Designing a minibinder against 7,8-dihydroneopterin aldolase

The target was 7,8-dihydroneopterin aldolase from Bacteroidota, an enzyme of folate biosynthesis, and the binder was a 94-residue miniprotein.

Target sequence: MVIELNNLRFYSFHGCLEEESVIGGHYTVDVKIFTDLDKQKIKDELSETVDYCDIFEAVKKEMAIRSKLIEHAAQRIAGSLLSINEKITDVEVCVTKISPPMNGDVGSVSVRLRASRSV

Starting binder: QVLRAPREEPKSYRDLQVLLLRALVALYKQLNLDSTQLQYPRSIKFKSDKYDELEAEVNIGGETKRVTLYKKGDKYFLEIEDEDGEKEIYEIIN

Predicted starting complex, target first:
Amino acid sequence: MVIELNNLRFYSFHGCLEEESVIGGHYTVDVKIFTDLDKQKIKDELSETVDYCDIFEAVKKEMAIRSKLIEHAAQRIAGSLLSINEKITDVEVCVTKISPPMNGDVGSVSVRLRASRSV
Amino acid sequence: QVLRAPREEPKSYRDLQVLLLRALVALYKQLNLDSTQLQYPRSIKFKSDKYDELEAEVNIGGETKRVTLYKKGDKYFLEIEDEDGEKEIYEIIN
């Protein structure tokens, strides 16, 4: 079973430019939470799943911590998500930066990574 | 009106965007704003291949304003147009 939170909107202060640390920037985050919940019948109870609010709060916490590289922010988010609930086997995190300063007319840039629980 | 922002001649789209960001930081400080009153541009449109003009949408004071960074002669300007079409023009100086 995959739980997705899509288009999570943040105003954060990531980036290598000093100006970005002062003004901030527009970001979105997409997450996929991989679980084995569908291998067995689940009861209609919150304890049987991974709470979407806990997923959101983990992402929010990490996006509030400035990183120069959005790759680093994505790694922190993935690590945080793997720790919130033992039912999570894998995560996929995509951090998107809107209108990045680049040598081109670029609408956005995204970093996508997948991380697995170390066992 | 003037904005004191370090200015090197832009030689790329990135350089022009950085000049925009420096001008916005200067405006931010000069008007004593915070991140709820002036935000990073949501969109940027380059108006020439000579790295001398861009247009952006910037939230200032809760209103989305059209901001134009352009060169005229040897000088750079930041023009801010509100929803009513009223304009403020700043010269960018070192």
């Amino acid at each position: 079973m995959v739980i997705e939170l899509n288009n999570l909107r943040f105003y954060s202060f990531h980036g290598c430019l000093e100006e970005e640390s002062v003004i901030g920037g527009h970001y979105t985050v997409d997450v996929k939470i991989f679980t084995d919940l569908d291998k067995q019948k689940i009861k209609d109870e919150l304890s049987e799943t991974v709470d979407y609010c806990d997923i959101f709060e983990a992402v929010k916490k990490e996006m509030a911590i400035r990183s120069k590289l959005i790759e680093h922010a994505a790694q922190r988010i993935a690590g945080s998500l793997l720790s919130i609930n033992e039912k999570i086997t894998d995560v996929e995190v995509c951090v998107t930066k809107i209108s990045p300063p680049m040598n081109g007319d670029v609408g956005s840039v995204s970093v996508r990574l997948r991380a697995s629980r170390s066992v | 009106q003037v904005l004191r922002a370090p200015r090197e001649e832009p030689k790329s789209y990135r350089d022009l965007q950085v000049l925009l960001l420096r001008a916005l930081v200067a405006l931010y400080k000069q008007l004593n704003l915070d991140s709820t009153q002036l935000q990073y541009p949501r969109s940027i449109k380059f108006k020439s291949d000579k790295y001398d003009e861009l247009e952006a949408e910037v939230n200032i004071g809760g209103e989305t304003k059209r901001v134009t960074l352009y060169k005229k002669g040897d000088k750079y300007f930041l023009e801010i147009e509100d929803e009513d079409g009223e304009k403020e023009i700043y010269e960018i100086i070192n």

The target's site comprised a helical patch (Glu19, Val22, Ile23), strands bearing Tyr11 and His26, and a loop from Ser99 to Asp105. The binder met it with its first helix and loop residues between 35 and 46. All structures and outcomes here were computed, not measured by experiment. Each mutant was made from, and compared with, the best design so far, called the working design.

1. If I had to sum up Gln17Arg + Val25Ala + Ser35Thr, the prediction would be much worse. Binder Arg17 added a hydrogen bond to the backbone of target Met102, but Ala25 lost valine's contacts with target Glu19, Val22 and Ile23, and Thr35 let go of target Phe13. Those losses probably outweighed the new bond.

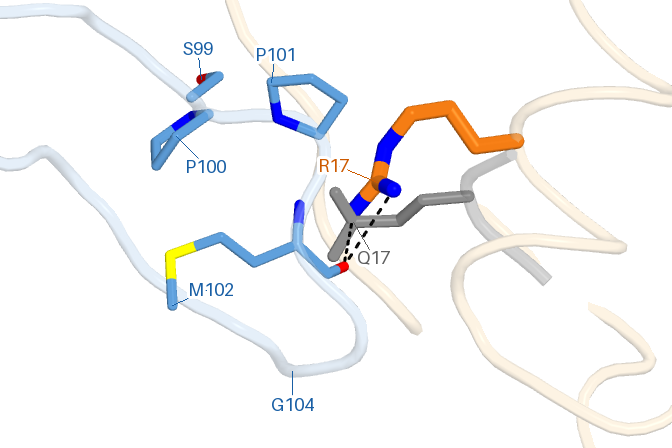
Gln17Arg beside target Ser99 to Met102 and Gly104, with the old side chain gray, the new one orange and target residues blue. The close-ups each come from a single predicted structure, whose polar contacts are dashed; the text follows the consensus of the predictions, so the two can differ.

2. The predicted binding call for Pro6Lys + Arg14Tyr + Gln17Arg was a gain. In the binder's helix, Tyr14 lay along target Pro101 to Asn103, as arginine had, while Arg17 added a hydrogen bond to the backbone of target Pro100. Position 6 had no stable contact before or after. The helix swaps seemed the likelier cause, and all three were carried forward.

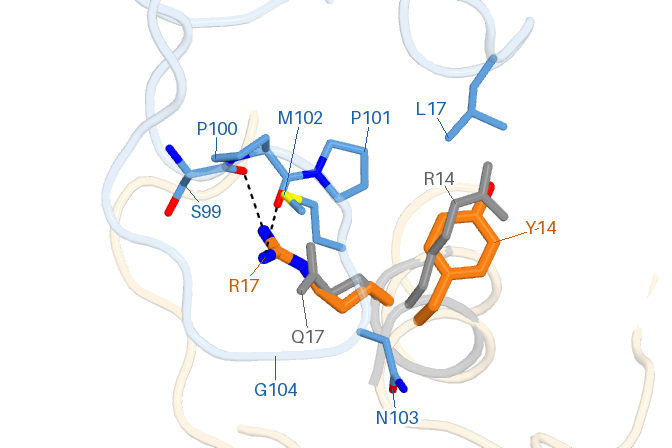
Gln17Arg and Arg14Tyr with target Leu17 and Ser99 to Gly104.

3. Mutant Ser12Ala + Gln39Leu showed a loss in predicted affinity. Binder Ala12 gave up serine's faint touch on target Asn103, and neighboring Tyr13 lost some contact there too. Binder Leu39 met target Tyr11 just as glutamine had, so the added hydrophobicity brought no new partner.

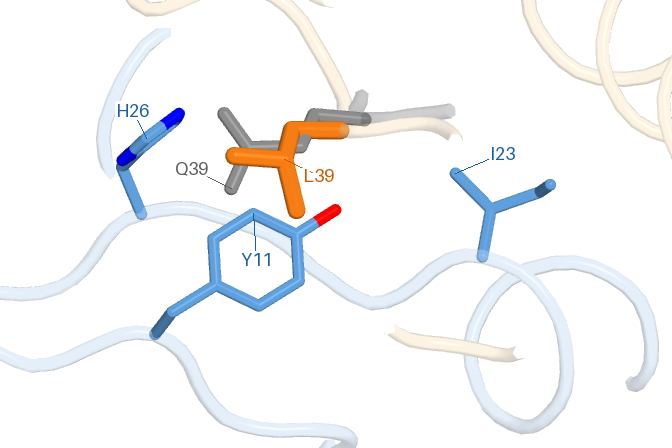
Gln39Leu with target Tyr11, Ile23 and His26.

4. Summed up, Arg22Leu + Leu38Phe was predicted to be far worse. Binder Leu22 still touched target Glu19 but could not form arginine's salt bridge, a plausible cause of the drop. In the binder's loop, Phe38 simply took over leucine's contact with target Ile23.

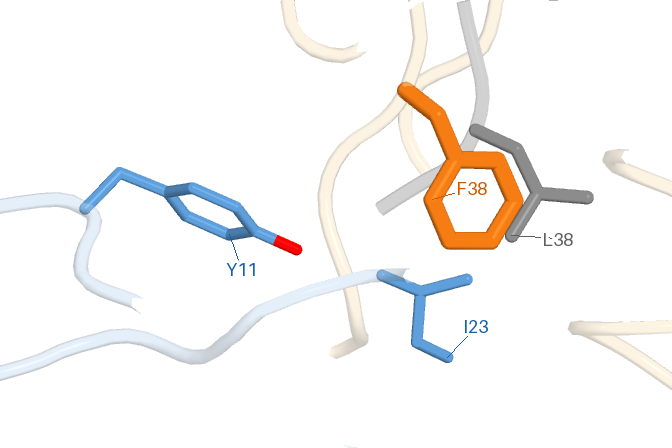
Leu38Phe with target Tyr11 and Ile23.

5. The computed call for Tyr13Leu + Tyr40Lys was a large loss. Binder Leu13 preserved the contacts with target Asn103. Binder Lys40 kept the main-chain hydrogen bonds to target Tyr11 and His26, but no longer rested against Ile23 and Ser99, settling beside Gly25. A flexible, charged chain may have filled this space less well than a ring.

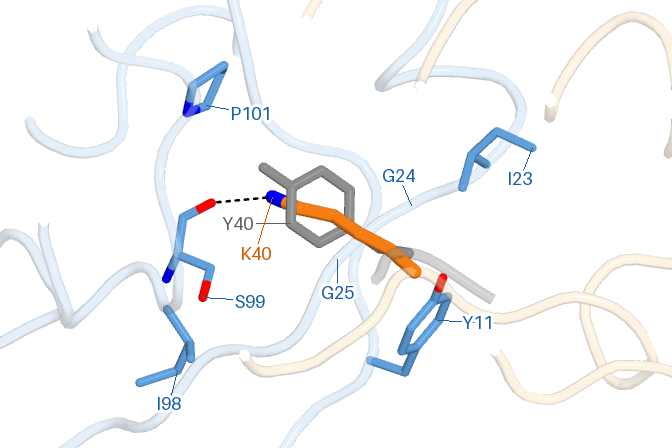
Tyr40Lys with target Tyr11, Ile23 to Gly25, Ile98, Ser99 and Pro101.

6. Mutant Tyr13Leu + Phe46Tyr gained predicted affinity and became the working design. Binder Leu13 held target Asn103 and also reached Gly104. Binder Tyr46 rested against target Asp105, which phenylalanine had only grazed, perhaps because a hydroxyl suits that polar neighbor. Leucine's presence here pointed to Lys40 as the previous mutant's problem.

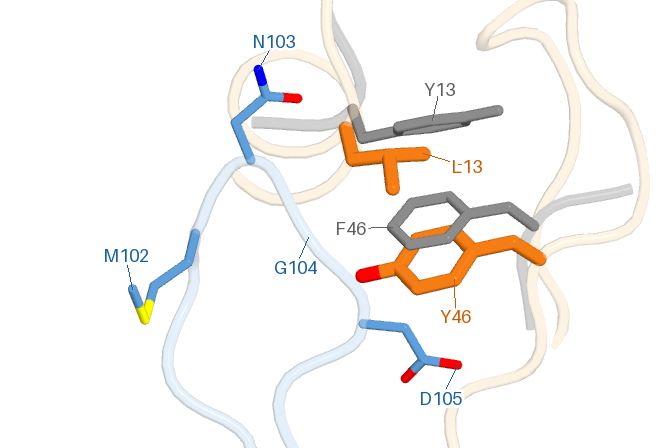
Tyr13Leu and Phe46Tyr with target Met102 to Asp105.

7. In short, Leu21Arg + Leu24Trp + Tyr46Met was modelled as much worse. Binder Arg21 moved from target Glu19 to Ile23, forming no salt bridge, and bulky Trp24 also leaned on Ile23. Binder Met46 lost target Asp105, while Leu13 lost its hold on target Asn103. No single swap could be blamed.

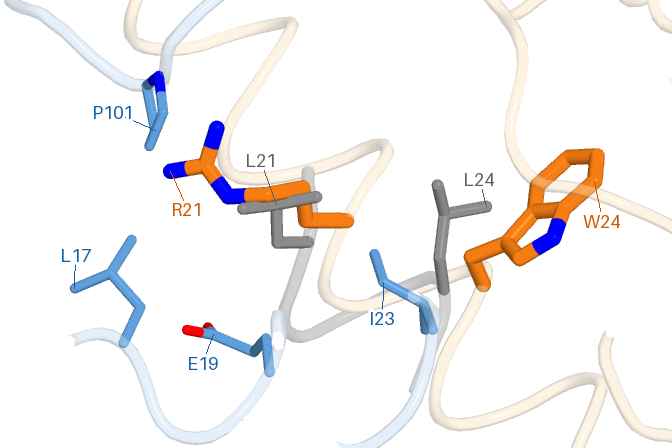
Leu21Arg and Leu24Trp with target Leu17, Glu19, Ile23 and Pro101.

8. For Leu21Phe + Val25Met + Tyr40Asn, the predicted call was a large loss. The binder could not be placed reliably, so the new contacts were unknown. Larger side chains at 21 and 25 may have crowded the target's helix, while asparagine offered little of Tyr40's broad surface.

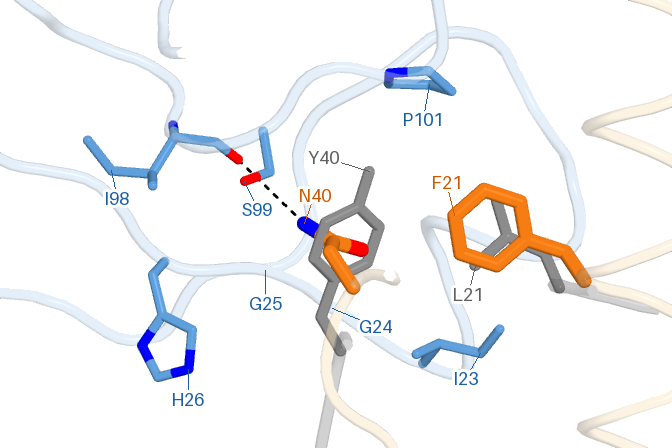
Tyr40Asn and Leu21Phe with target Ile23 to His26, Ile98, Ser99 and Pro101.

9. Mutant Tyr14Glu + Leu21Glu lost a great deal of predicted affinity, again without a trustworthy pose. Binder Tyr14 had covered target Pro101 and Met102, and Leu21 had touched target Glu19. One new carboxylate probably faced nonpolar surface and the other a like charge.

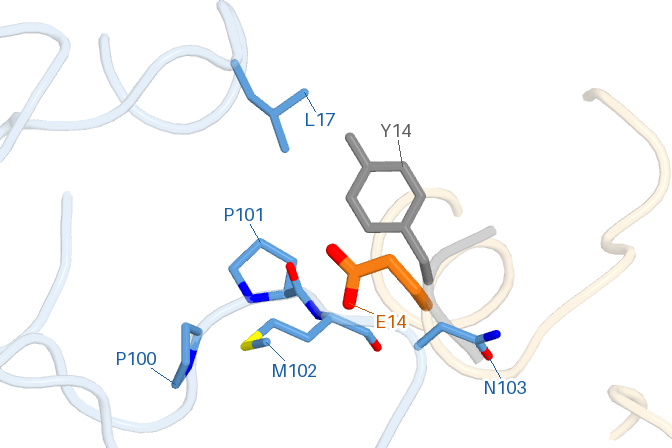
Tyr14Glu, laid onto the earlier design's pose, with target Leu17 and Pro100 to Asn103.

10. The one-word prediction for Leu13Met + Arg17Lys + Val18Pro was worse. Binder Met13 lost target Asn103 and Gly104, and Lys17 bonded to the backbone of target Gly104 and Val106 instead of Ser99 and Pro100. Binder Pro18 met target Met102, but proline lacks the amide hydrogen a helix needs and may have caused this shift.

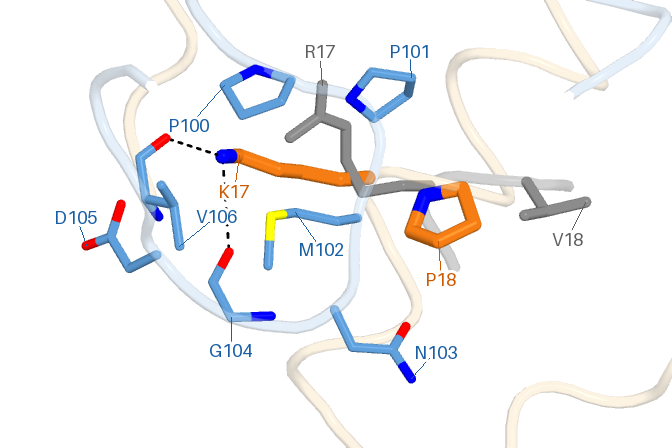
Arg17Lys and Val18Pro with target Pro100 to Val106.

11. The binding call for Arg17Gln alone was a predicted loss. Binder Gln17 still touched target Pro101, but traded hydrogen bonds to the backbone of Ser99 and Pro100 for one to Met102. This isolated arginine's advantage, probably its reach and its several donors for backbone carbonyls.

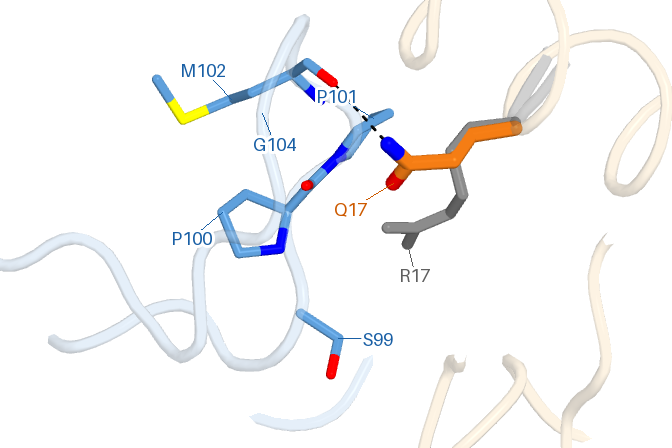
Arg17Gln with target Ser99 to Met102 and Gly104.

12. Mutant Tyr14His came out with lower computed affinity. Binder His14 stayed against target Met102 and Asn103 but lost Pro101 and the main-chain hydrogen bond to Met102. Aromatic rings stack well on proline, and histidine's smaller, more polar ring apparently could not stand in for tyrosine's.

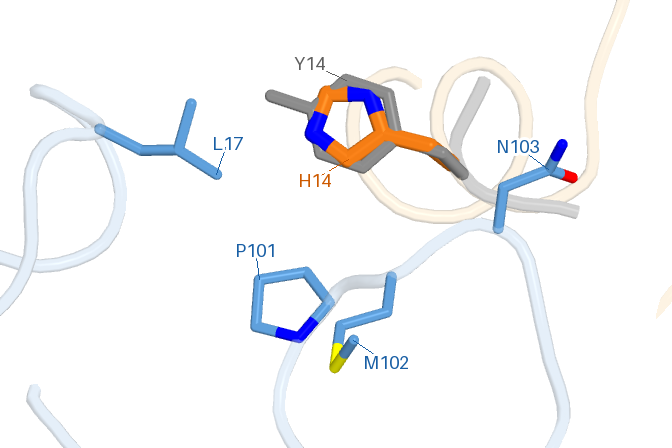
Tyr14His with target Leu17 and Pro101 to Asn103.

13. Put briefly, Gln39Ile + Tyr40Phe + Tyr46Asn was predicted to be far worse. Binder Ile39 only brushed target Tyr11, and Asn46 lost target Asp105. Binder Phe40 kept some packing but none of tyrosine's hydrogen bonds to target Tyr11, His26 and Ser99. Since these included main-chain bonds, the binder's loop had probably shifted.

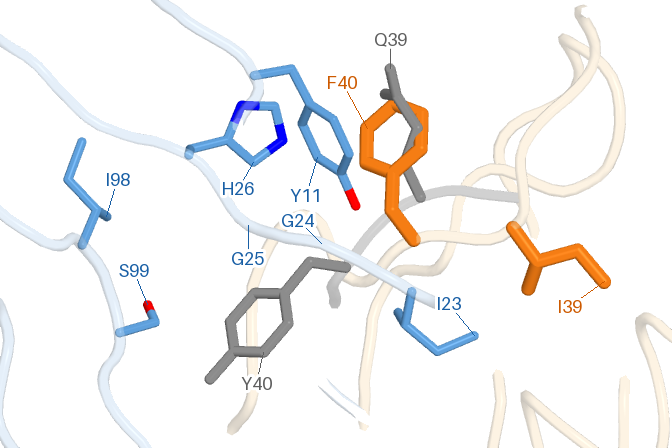
Tyr40Phe and Gln39Ile with target Tyr11, Ile23 to His26, Ile98 and Ser99.

14. The modelled call for Arg17Lys + Leu21His + Arg42Thr was a large loss, with no dependable placement of the binder. The swaps removed the arginines that had bonded to the target's Ser99 and Pro100 backbone and to its His26, along with the leucine beside target Glu19. Their separate costs were unknown.

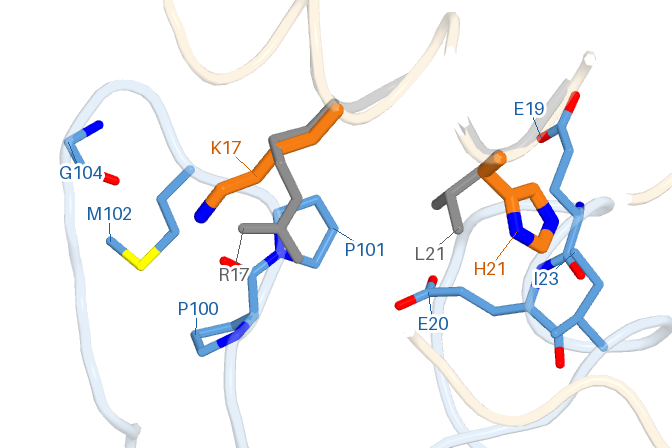
Leu21His and Arg17Lys, laid onto the earlier design's pose, with target Glu19, Glu20, Ile23, Pro100 to Met102 and Gly104.

15. Mutant Tyr14Arg + Ser35Ile fell sharply in predicted affinity, and its pose was uncertain. The starting binder had docked with Arg14, so suspicion fell partly on Ile35, whose branched side chain may not have fitted where serine met target Phe13.

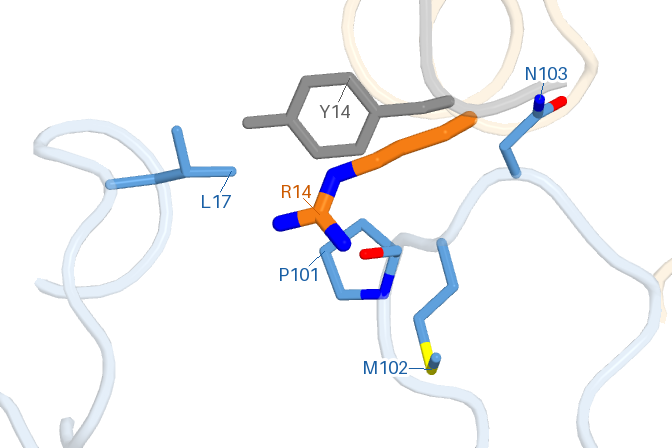
Tyr14Arg, laid onto the earlier design's pose, with target Leu17 and Pro101 to Asn103.

16. In a word, the prediction for Tyr28Leu was better, and it became the working design. In the binder's helix, tyrosine had rested on target Val22, whereas leucine only skimmed Val22 and Ile23. Binder Arg17 gained a hydrogen bond to target Ser99, but Tyr40 shed some packing, so the contacts did not clearly explain the gain.

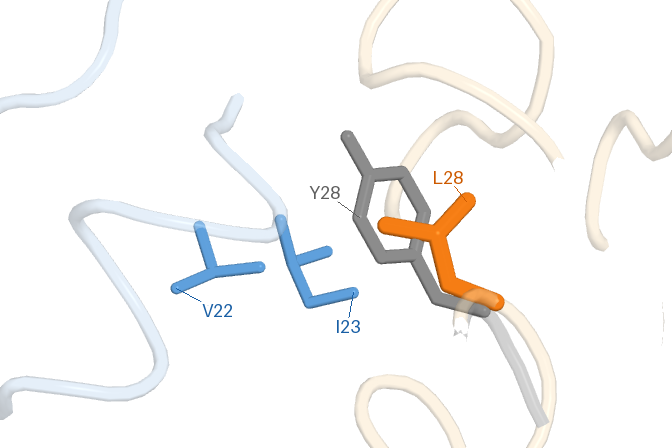
Tyr28Leu with target Val22 and Ile23.

17. The predicted call for Leu24Glu was a loss. Binder position 24 touched target Ile23 both before and after, so the likely cost was chemical: a carboxylate is a poor partner for a hydrocarbon side chain.

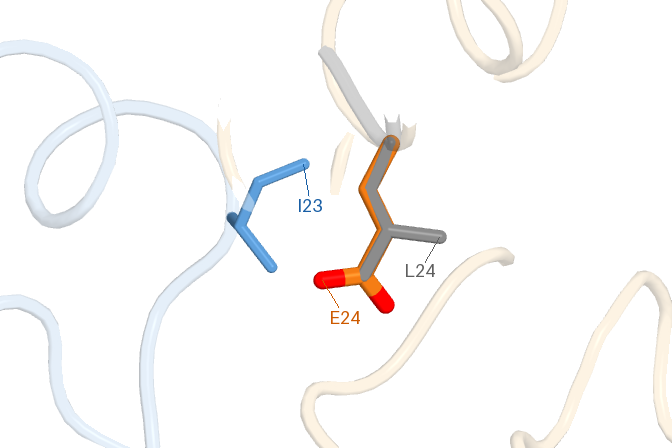
Leu24Glu with target Ile23.

18. Mutant Leu24Tyr + Ser43Thr showed a drop in expected affinity. Binder Tyr24 kept contact with target Ile23 while Leu21 lost it, suggesting crowding. Binder Thr43 lost serine's light touch on target Ser99, and Arg17 lost a hydrogen bond to that same residue.

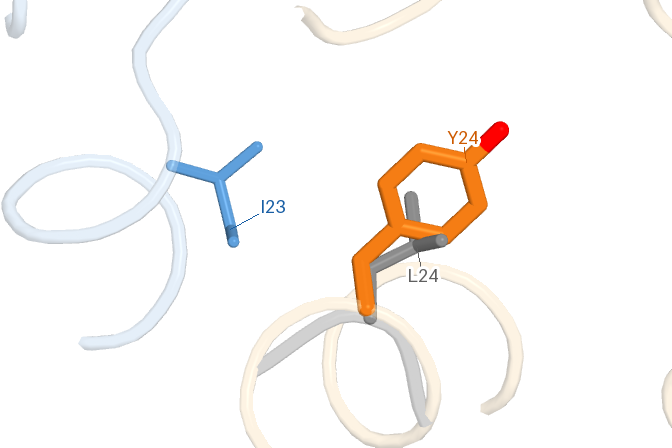
Leu24Tyr with target Ile23.

The best design overall was mutant 16, carrying Pro6Lys + Tyr13Leu + Arg14Tyr + Gln17Arg + Tyr28Leu + Phe46Tyr. It was predicted to bind far better than the start, with a confidently modelled interface.

Final binder: QVLRAKREEPKSLYDLRVLLLRALVALLKQLNLDSTQLQYPRSIKYKSDKYDELEAEVNIGGETKRVTLYKKGDKYFLEIEDEDGEKEIYEIIN

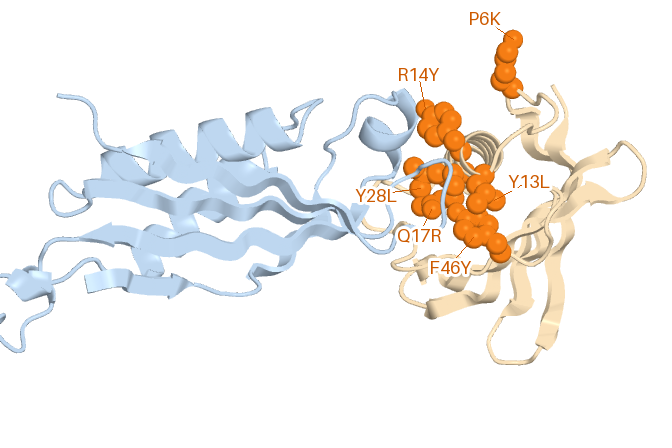
The final complex, target pale blue and binder pale orange, with side chains that differ from the start as orange spheres.

Against the target's Ser99 to Asp105 loop, the predictions favored binder Tyr14 over Pro101 and Arg17 donating hydrogen bonds to the backbone, each supported by a single swap. Binder Leu13 and Tyr46 helped as a pair. Against the target's helix, they favored modest aliphatic side chains at binder positions 21, 24, 25, 28 and 38, with Arg22 pairing with target Glu19. At the target's strands, the favored designs kept binder Tyr40 and Arg42, with a small Ser35 beside target Phe13.

The predictions argued against acid or extra bulk beside target Ile23, proline within the binder's helix, loss of the salt bridge, and replacement of binder Tyr40. Except for the acid at position 24, these warnings came from combined swaps and remained inferences.